# Designing a minibinder against a Staphylococcaceae AMP-binding protein

The binder covers a surface of this AMP-binding protein where an exposed strand edge runs beside a hydrophobic patch formed by helices, with loops and polar residues around the rim. None of these binders has been made or assayed, and all structures and outcomes are computed.

Target sequence: MKDIVYSLIENEKNYPDQIAIRHNDETINYRELNQYTNRLAELIKDSQSPLIVYGHMSPYMIVGMLASLKAGCGYVPIDVSMPEDRISSIIEKVEPDYTLNTTESLLDIKHNHIFDLNIFNDMDTS

Starting binder, 66 residues: MDIEIVVVGKGGNFYAIEVKTDEDDFSPEIEKKVLEKAKEIRKKDPNAKVFAVIFSKHLVLFEFVD

Modelled complex:
């Protein structure tokens, strides 16, 4: 996975407007991908545990995974279909510091700071 | 062309299909093989969430496989 981070940096430099992540009509190009992953990696840089990445087949699931690689903390993806008791089991074992919630649903995870997708929108206004 | 299946997260049933090729990432052969691998994964895990990581000559593409 470290080779992937290097490729992201080179592709932003050479192909910033090329699509990096695609699901149907939802796309993220390399400029956006590096911008978003750098933002999230900075927010979680002090994490002592893997990042929880919660959602379904959103391109932002991959943003979360790649940001965790940039931050060096690793990740644990959780799909929306996972039963709550299994989610609780994972949370107890992982003891995450942070979660990226890629959905519009409320997520309540004990002892955890939860980011939603608006952290990426604020980059355009900053 | 090299194709491998990587389990990303058993708890979330996420899988990555890694494809390495010297060609462009638009080849119909790549798409066909990715779909075939996704079917193999879903035989064992019908709820699998699958994406491809395609390393072409110049680009890396992440693509979710329905």
């Amino acid at each position: 996975m470290k080779d992937i981070v290097y490729s992201l940096i080179e592709n932003e430099k050479n192909y910033p407007d090329q699509i990096a992540i695609r699901h149907n009509d939802e796309t993220i190009n390399y400029r956006e991908l590096n911008q978003y992953t750098n933002r999230l990696a900075e927010l979680i840089k002090d994490s002592q545990s893997p990042l929880i990445v919660y959602g379904h087949m959103s391109p932002y699931m991959i943003v979360g995974m790649l940001a965790s690689l940039k931050a060096g903390c690793g990740y644990v993806p959780i799909d929306v279909s996972m039963p709550e008791d299994r989610i609780s089991s994972i949370i107890e074992k992982v003891e995450p510091d942070y979660t990226l919630n890629t959905t519009e649903s409320l997520l309540d995870i004990k002892h955890n700071h939860i980011f939603d997708l608006n952290i990426f929108n604020d980059m355009d206004t900053s | 062309m090299d194709i491998e299946i990587v389990v990303v997260g058993k708890g979330g049933n996420f899988y990555a299909i890694e494809v390495k090729t010297d060609e462009d990432d638009f080849s119909p052969e790549i798409e066909k093989k990715v779909l075939e691998k996704a079917k193999e994964i879903r035989k064992k895990d019908p709820n699998a969430k699958v994406f491809a990581v395609i390393f072409s000559k110049h680009l890396v593409l992440f693509e979710f496989v329905d």

The binder's fourth strand pairs with the target's strand edge, forming backbone hydrogen bonds to target Ala20 and Arg22. Its second and third strands and nearby loops add side-chain contacts. Each trial mutates the best design so far and is compared with it.

## Trial 1: Lys49 to Arg, Phe51 to Ile

These third-strand mutations are predicted to destabilize the complex. Binder Lys49 originally lies against target His56 and Met57 and forms a salt bridge with Asp79, while binder Phe51 meets target Ile62 and Met65. The variant cannot be placed reliably on the target, so its contacts are unknown. The starting design stays.

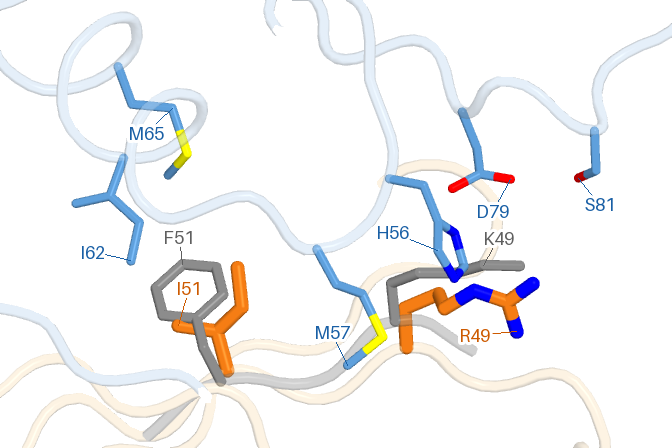
Lys49 to Arg and Phe51 to Ile, with old side chains gray, new ones orange, and target residues, including Ile62, Met65 and Asp79, blue. In every panel, a dashed line is a polar contact in that particular model; some don't hold up in repeat predictions, and the text doesn't count them.

## Trial 2: Gly9 to Arg, Lys49 to Arg

This pair is inferior by the score and is dropped. Binder Gly9, in a loop, only grazes target Pro77, and the variant has no dependable pose. Both setbacks include Arg49, suggesting that its broad charged group fits less well than lysine's amine, though neither isolates it.

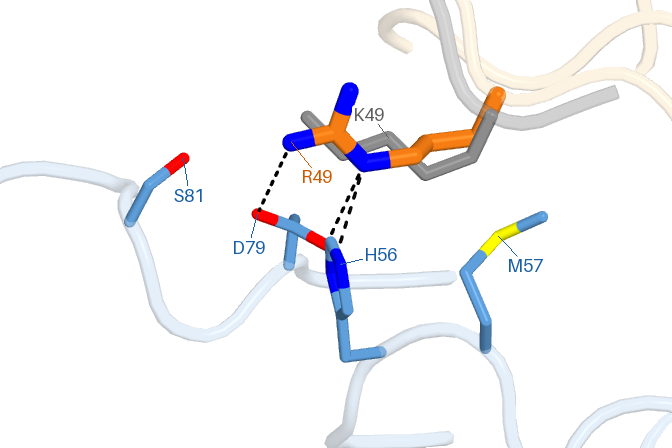
Lys49 to Arg beside target His56, Met57, Asp79 and Ser81.

## Trial 3: Gly9 to Tyr, Lys10 to Pro

Together these loop mutations are predicted to stabilize the complex, and both carry forward. Binder Tyr9 rests on target Val76 and Pro77, covering nonpolar surface that glycine could scarcely reach, and binder Val8 also picks up Pro77. Binder position 10 makes no lasting contact either way, but proline may stiffen the loop. The gain comes despite binder Lys49 losing its salt bridge and Phe51 leaving target Met65.

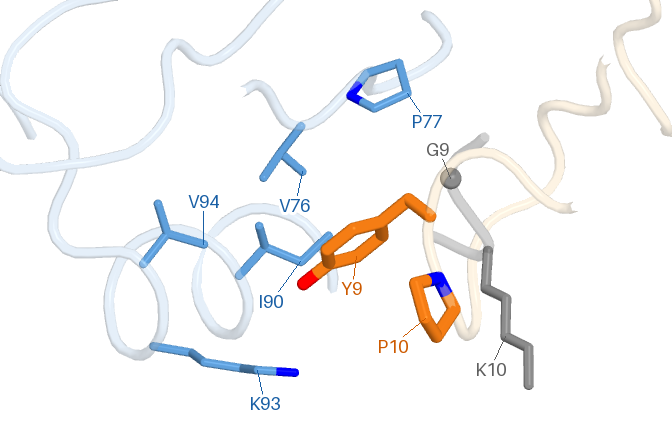
Gly9 to Tyr and Lys10 to Pro, with target Val76, Pro77 and Ile90.

## Trial 4: Phe14 to Leu, Phe62 to Ala

The result is far inferior by the score, and neither mutation is kept. Binder Phe14, on the second strand, covers target Met61, Pro77 and Asp79. Binder Phe62, on the fourth, sits among target Ile4, Ile21, Ile62, Met65 and Leu66. Removing both rings probably leaves hydrophobic space unfilled, although no trustworthy pose is available to confirm this.

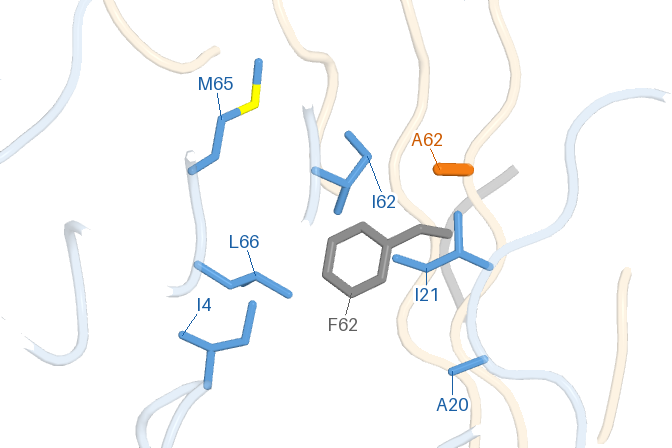
Phe62 to Ala among target Ile4, Ile21, Ile62, Met65 and Leu66.

## Trial 5: Val50 to Leu, Glu63 to Ser

These strand mutations are predicted to destabilize the complex and are discarded. Binder position 50 only brushes target Met57 with either side chain. Binder Ser63 replaces a salt bridge to target Arg22 with a hydrogen bond to that residue's backbone. Binder Phe51 regains target Met65, but binder Lys49, Leu59 and Asp66 lose target Met57, Tyr30 and Asn24, respectively. These scattered losses may matter more than the salt bridge.

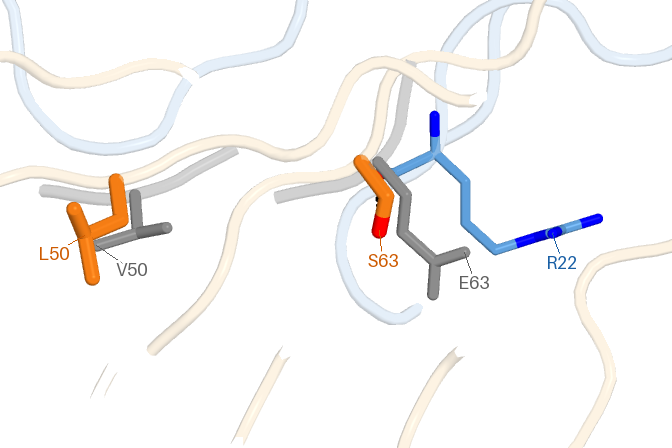
Glu63 to Ser and Val50 to Leu, with target Arg22.

## Trial 6: Val50 to Leu, Phe64 to Tyr

By the score this variant is far inferior, so it is set aside. Binder Phe64, on the fourth strand, nestles against target His23, Met57, Ser58 and Ile62. Tyrosine's hydroxyl may be hard to accommodate there, but the new pose is uncertain, and binder Leu50 could also contribute.

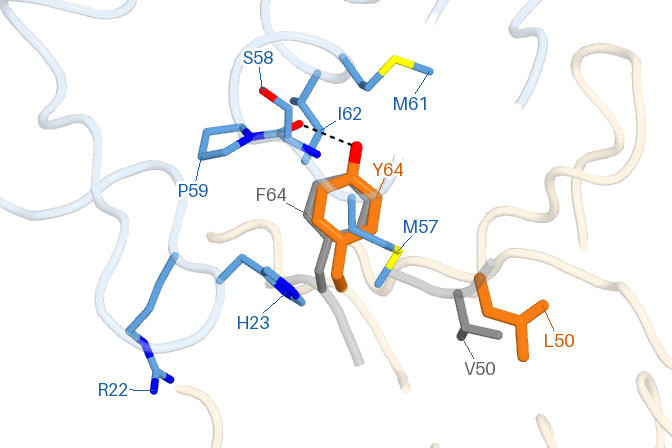
Phe64 to Tyr and Val50 to Leu, with target His23, Met57, Ser58 and Ile62.

## Trial 7: Phe62 to Trp, Asp66 to Thr

The pair is predicted to destabilize the complex greatly and is not retained. Tryptophan may be too bulky for the hydrophobic hollow that holds binder Phe62. At the binder's terminus, threonine may also disturb the hydrogen bonds from Asp66 to target His23 and Asn24. Without a credible pose, neither explanation can be checked.

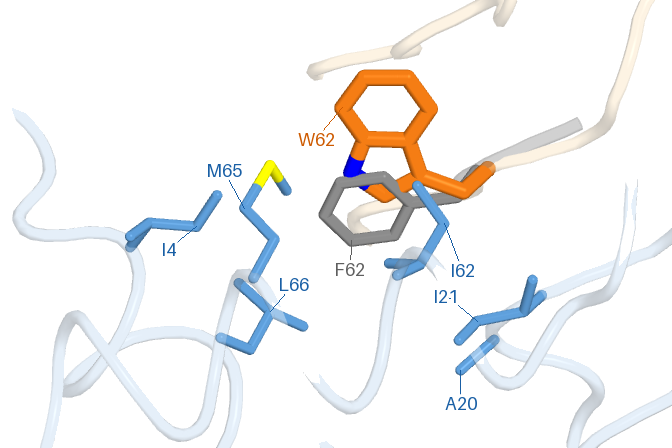
Phe62 to Trp, overlaid on the earlier design's pose, among target Ile4, Ile21, Ile62 and Leu66.

## Trial 8: Lys44 to Glu, Phe51 to Tyr, Phe62 to Met, Phe64 to Glu

This combination proves far inferior by the score and is dropped. Lys44, on the binder's helix, has no persistent target contact, whereas all three phenylalanines touch target Ile62. The variant's placement is unresolved. Disrupting that aromatic cluster and adding a charge to it is the likely cost.

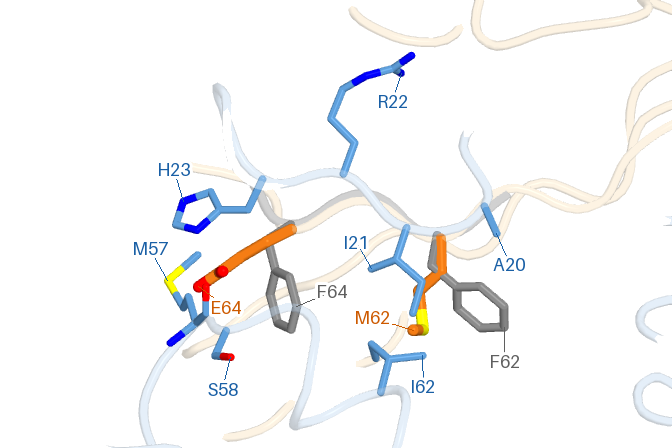
Phe62 to Met and Phe64 to Glu, overlaid on the earlier design's pose, with target Ile21, His23, Met57 and Ile62.

## Trial 9: Tyr9 to Trp, Leu59 to Tyr, Val60 to Trp, Phe64 to Val

These mutations are predicted to destabilize the complex severely, and none is kept. Binder Leu59, in a loop, contacts target Asn11, Tyr15 and Tyr30. Binder Val60 touches target Ile4 while its backbone hydrogen-bonds to Asn11 and Tyr30. Large rings could crowd this corner, and valine could underfill the space left by binder Phe64, but no reliable pose emerges.

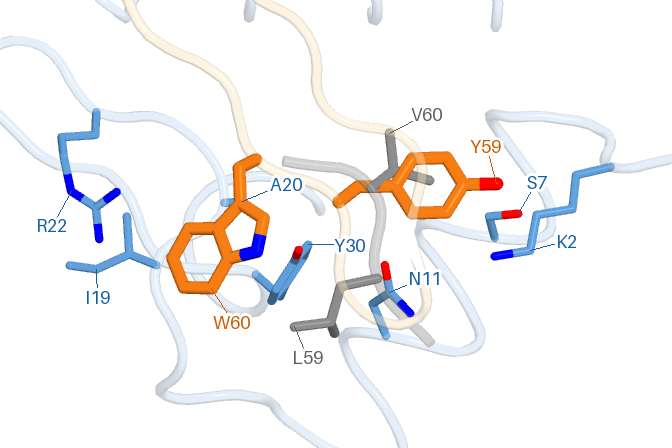
Leu59 to Tyr and Val60 to Trp, overlaid on the earlier design's pose, near target Ser7, Asn11 and Tyr30.

## Trial 10: Phe51 to Tyr, Lys57 to Gln

The variant is far inferior by the score, leaving the best design so far unchanged. Binder Lys57 is a loop residue with no regular target contact, so suspicion falls on binder Tyr51, which would bring a hydroxyl toward the nonpolar target Ile62. This remains an inference, since the mutations come together and their contacts cannot be assigned.

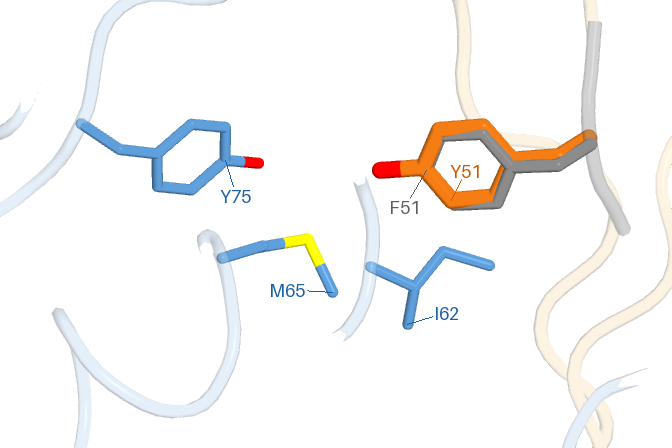
Phe51 to Tyr beside target Ile62, Met65 and Tyr75.

## Trial 11: Val8 to Pro, Tyr9 to Gly, Leu61 to Lys, Phe64 to Glu

This set is predicted to destabilize the complex strongly and is discarded. Binder Val8 and Tyr9 cover target Tyr75 through Pro77, and binder Leu61 lies over target Ile19 and Ala20. The variant finds no convincing pose. Plausible causes include lost loop packing and the expense of burying glutamate in place of binder Phe64.

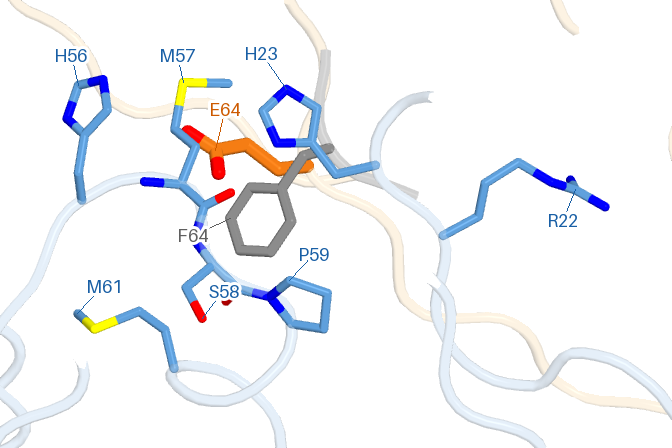
Phe64 to Glu, overlaid on the earlier design's pose, with target His23, Met57 and Ser58.

## Trial 12: His58 to Tyr, Leu59 to Phe

These neighboring loop mutations are far inferior by the score and go no further. Binder His58 makes a backbone hydrogen bond to target Asn11, and binder Leu59 fits against target Asn11, Tyr15 and Tyr30. Larger rings may distort this turn, though the variant's position is too uncertain to tell.

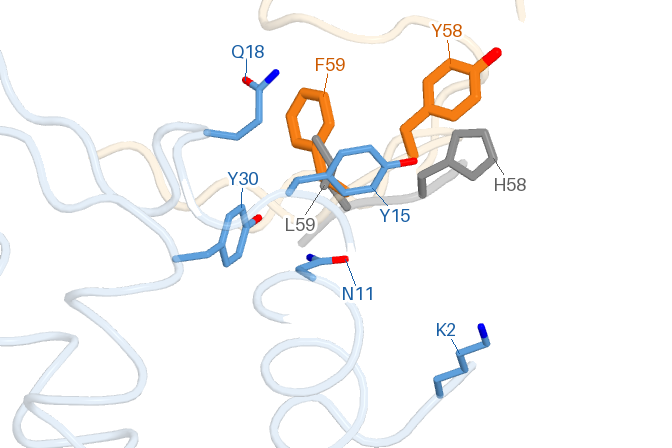
Leu59 to Phe and His58 to Tyr near target Asn11, Tyr15 and Tyr30.

## Trial 13: Phe14 to Trp, Asn47 to Asp, His58 to Asn, Glu63 to Leu

This set is predicted to stabilize the complex, and all four mutations carry forward. Binder Trp14 presents a larger ring to the same target residues, Met61, Pro77 and Asp79. Binder Asn58 keeps the backbone bond to target Asn11, and binder Leu63 still leans on target Arg22 without the salt bridge. Binder position 47, in a loop, remains without steady contact.

Elsewhere, binder Lys49 recovers its salt bridge to target Asp79, while binder Phe51 and Phe62 gain target Met65 and Leu8, respectively. Fuller packing may explain the improvement, but no single mutation can be credited.

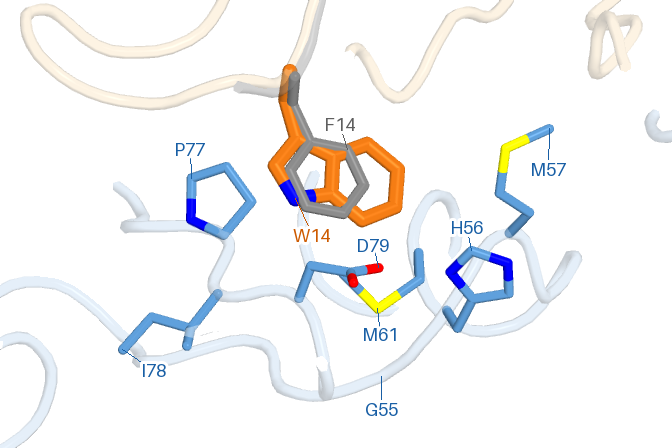
Phe14 to Trp with target His56, Met57, Met61, Pro77 and Asp79.

## Trial 14: Trp14 to His, Val60 to Ala

By the score, the pair is far inferior, and it is dropped. Histidine offers a smaller, more polar ring to target Met61 and Pro77, while alanine trims a side chain that touches target Ile4 and Leu8. Both probably bury less nonpolar surface, although the variant has no well-defined pose.

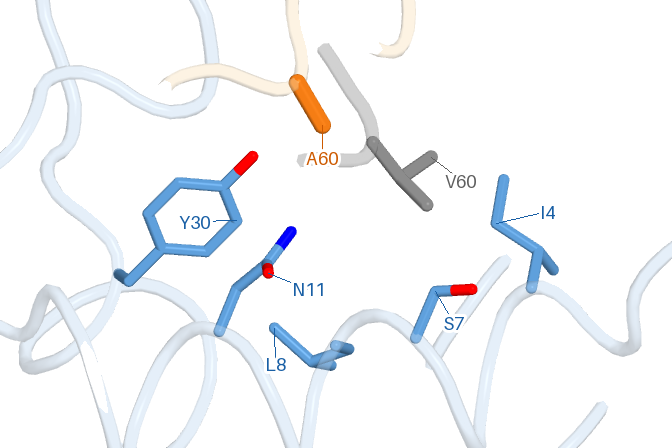
Val60 to Ala near target Ile4, Leu8, Asn11 and Tyr30.

## Trial 15: Asn58 to Arg, Phe62 to Tyr

These mutations are predicted to destabilize the complex greatly and are not kept. Binder Tyr62 preserves the strand pairing but loses target Leu8 and Leu66, suggesting that its hydroxyl suits the hydrophobic hollow poorly. Binder Arg58 reaches target Tyr15, but both it and binder Val60 lose their backbone bonds to target Asn11. Either disturbance could be costly.

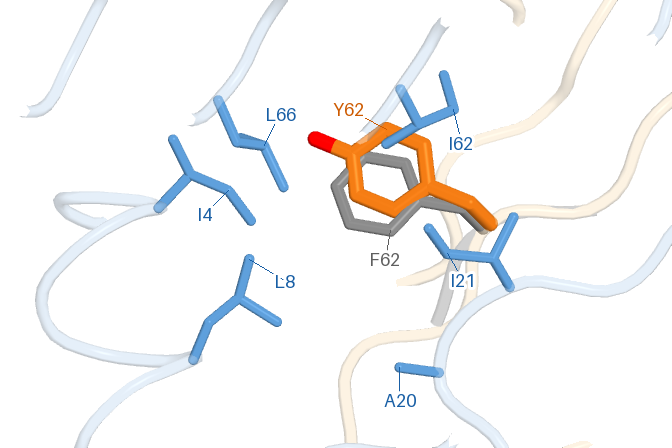
Phe62 to Tyr among target Ile4, Leu8, Ile21, Ile62 and Leu66.

## Trial 16: Leu61 to Arg, Leu63 to Glu

This fourth-strand pair is superior by the score and is kept. Binder Arg61 touches target Ala20, as leucine did, while the restored Glu63 only skims target Arg22. Binder Phe26 gains target Gln18, and binder Asn58 gains target Tyr15. The local contacts do not explain the improvement. Charged residues may simply suit this face of the strand, which points away from the hydrophobic patch.

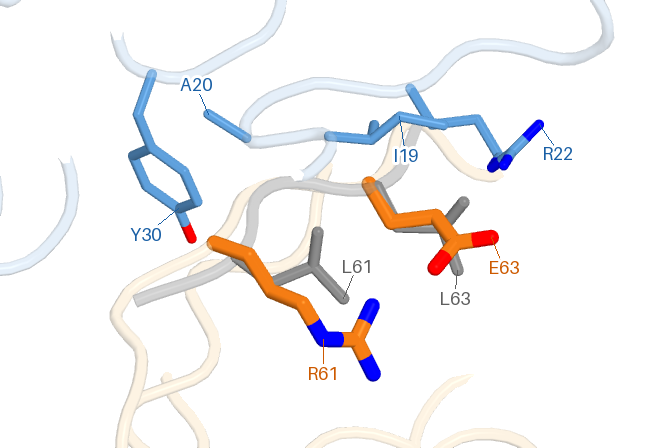
Leu61 to Arg and Leu63 to Glu near target Ile19, Ala20 and Arg22.

## The final design

The design from trial 16 is the best overall and is far superior to the start by the score. It carries Gly9 to Tyr, Lys10 to Pro, Phe14 to Trp, Asn47 to Asp, His58 to Asn and Leu61 to Arg, and its interface is predicted with confidence.

Final sequence: MDIEIVVVYPGGNWYAIEVKTDEDDFSPEIEKKVLEKAKEIRKKDPDAKVFAVIFSKNLVRFEFVD

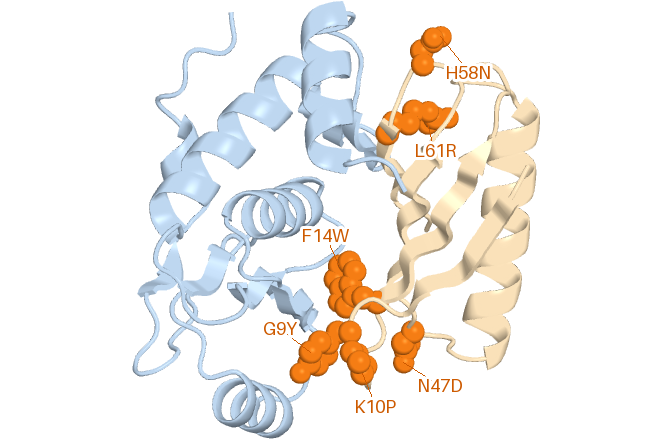
The final complex, with the target pale blue, the binder pale orange and side chains that differ from the start as orange spheres.

## What this target wants from a binder

The predictions favor a strand paired with target Ala20 and Arg22, with phenylalanines at binder positions 51, 62 and 64 gathered around target Ile62. They also favor tyrosine at binder position 9 and tryptophan at 14, both against target Pro77, and lysine at 49 beside target Asp79. Binder Asn58, Leu59 and Val60 supply modestly sized side chains and backbone bonds near target Asn11 and Tyr30, while binder Asp66 hydrogen-bonds to target His23 and Asn24. Binder positions 61 and 63 accept charge, and a salt bridge to target Arg22 appears dispensable.

The predictions argue against shrinking, enlarging or adding polarity to the three phenylalanines. They also disfavor arginine at binder position 49, smaller residues at 14, and bulky rings at 58 through 60. Because every trial combines mutations, each of these preferences is an inference.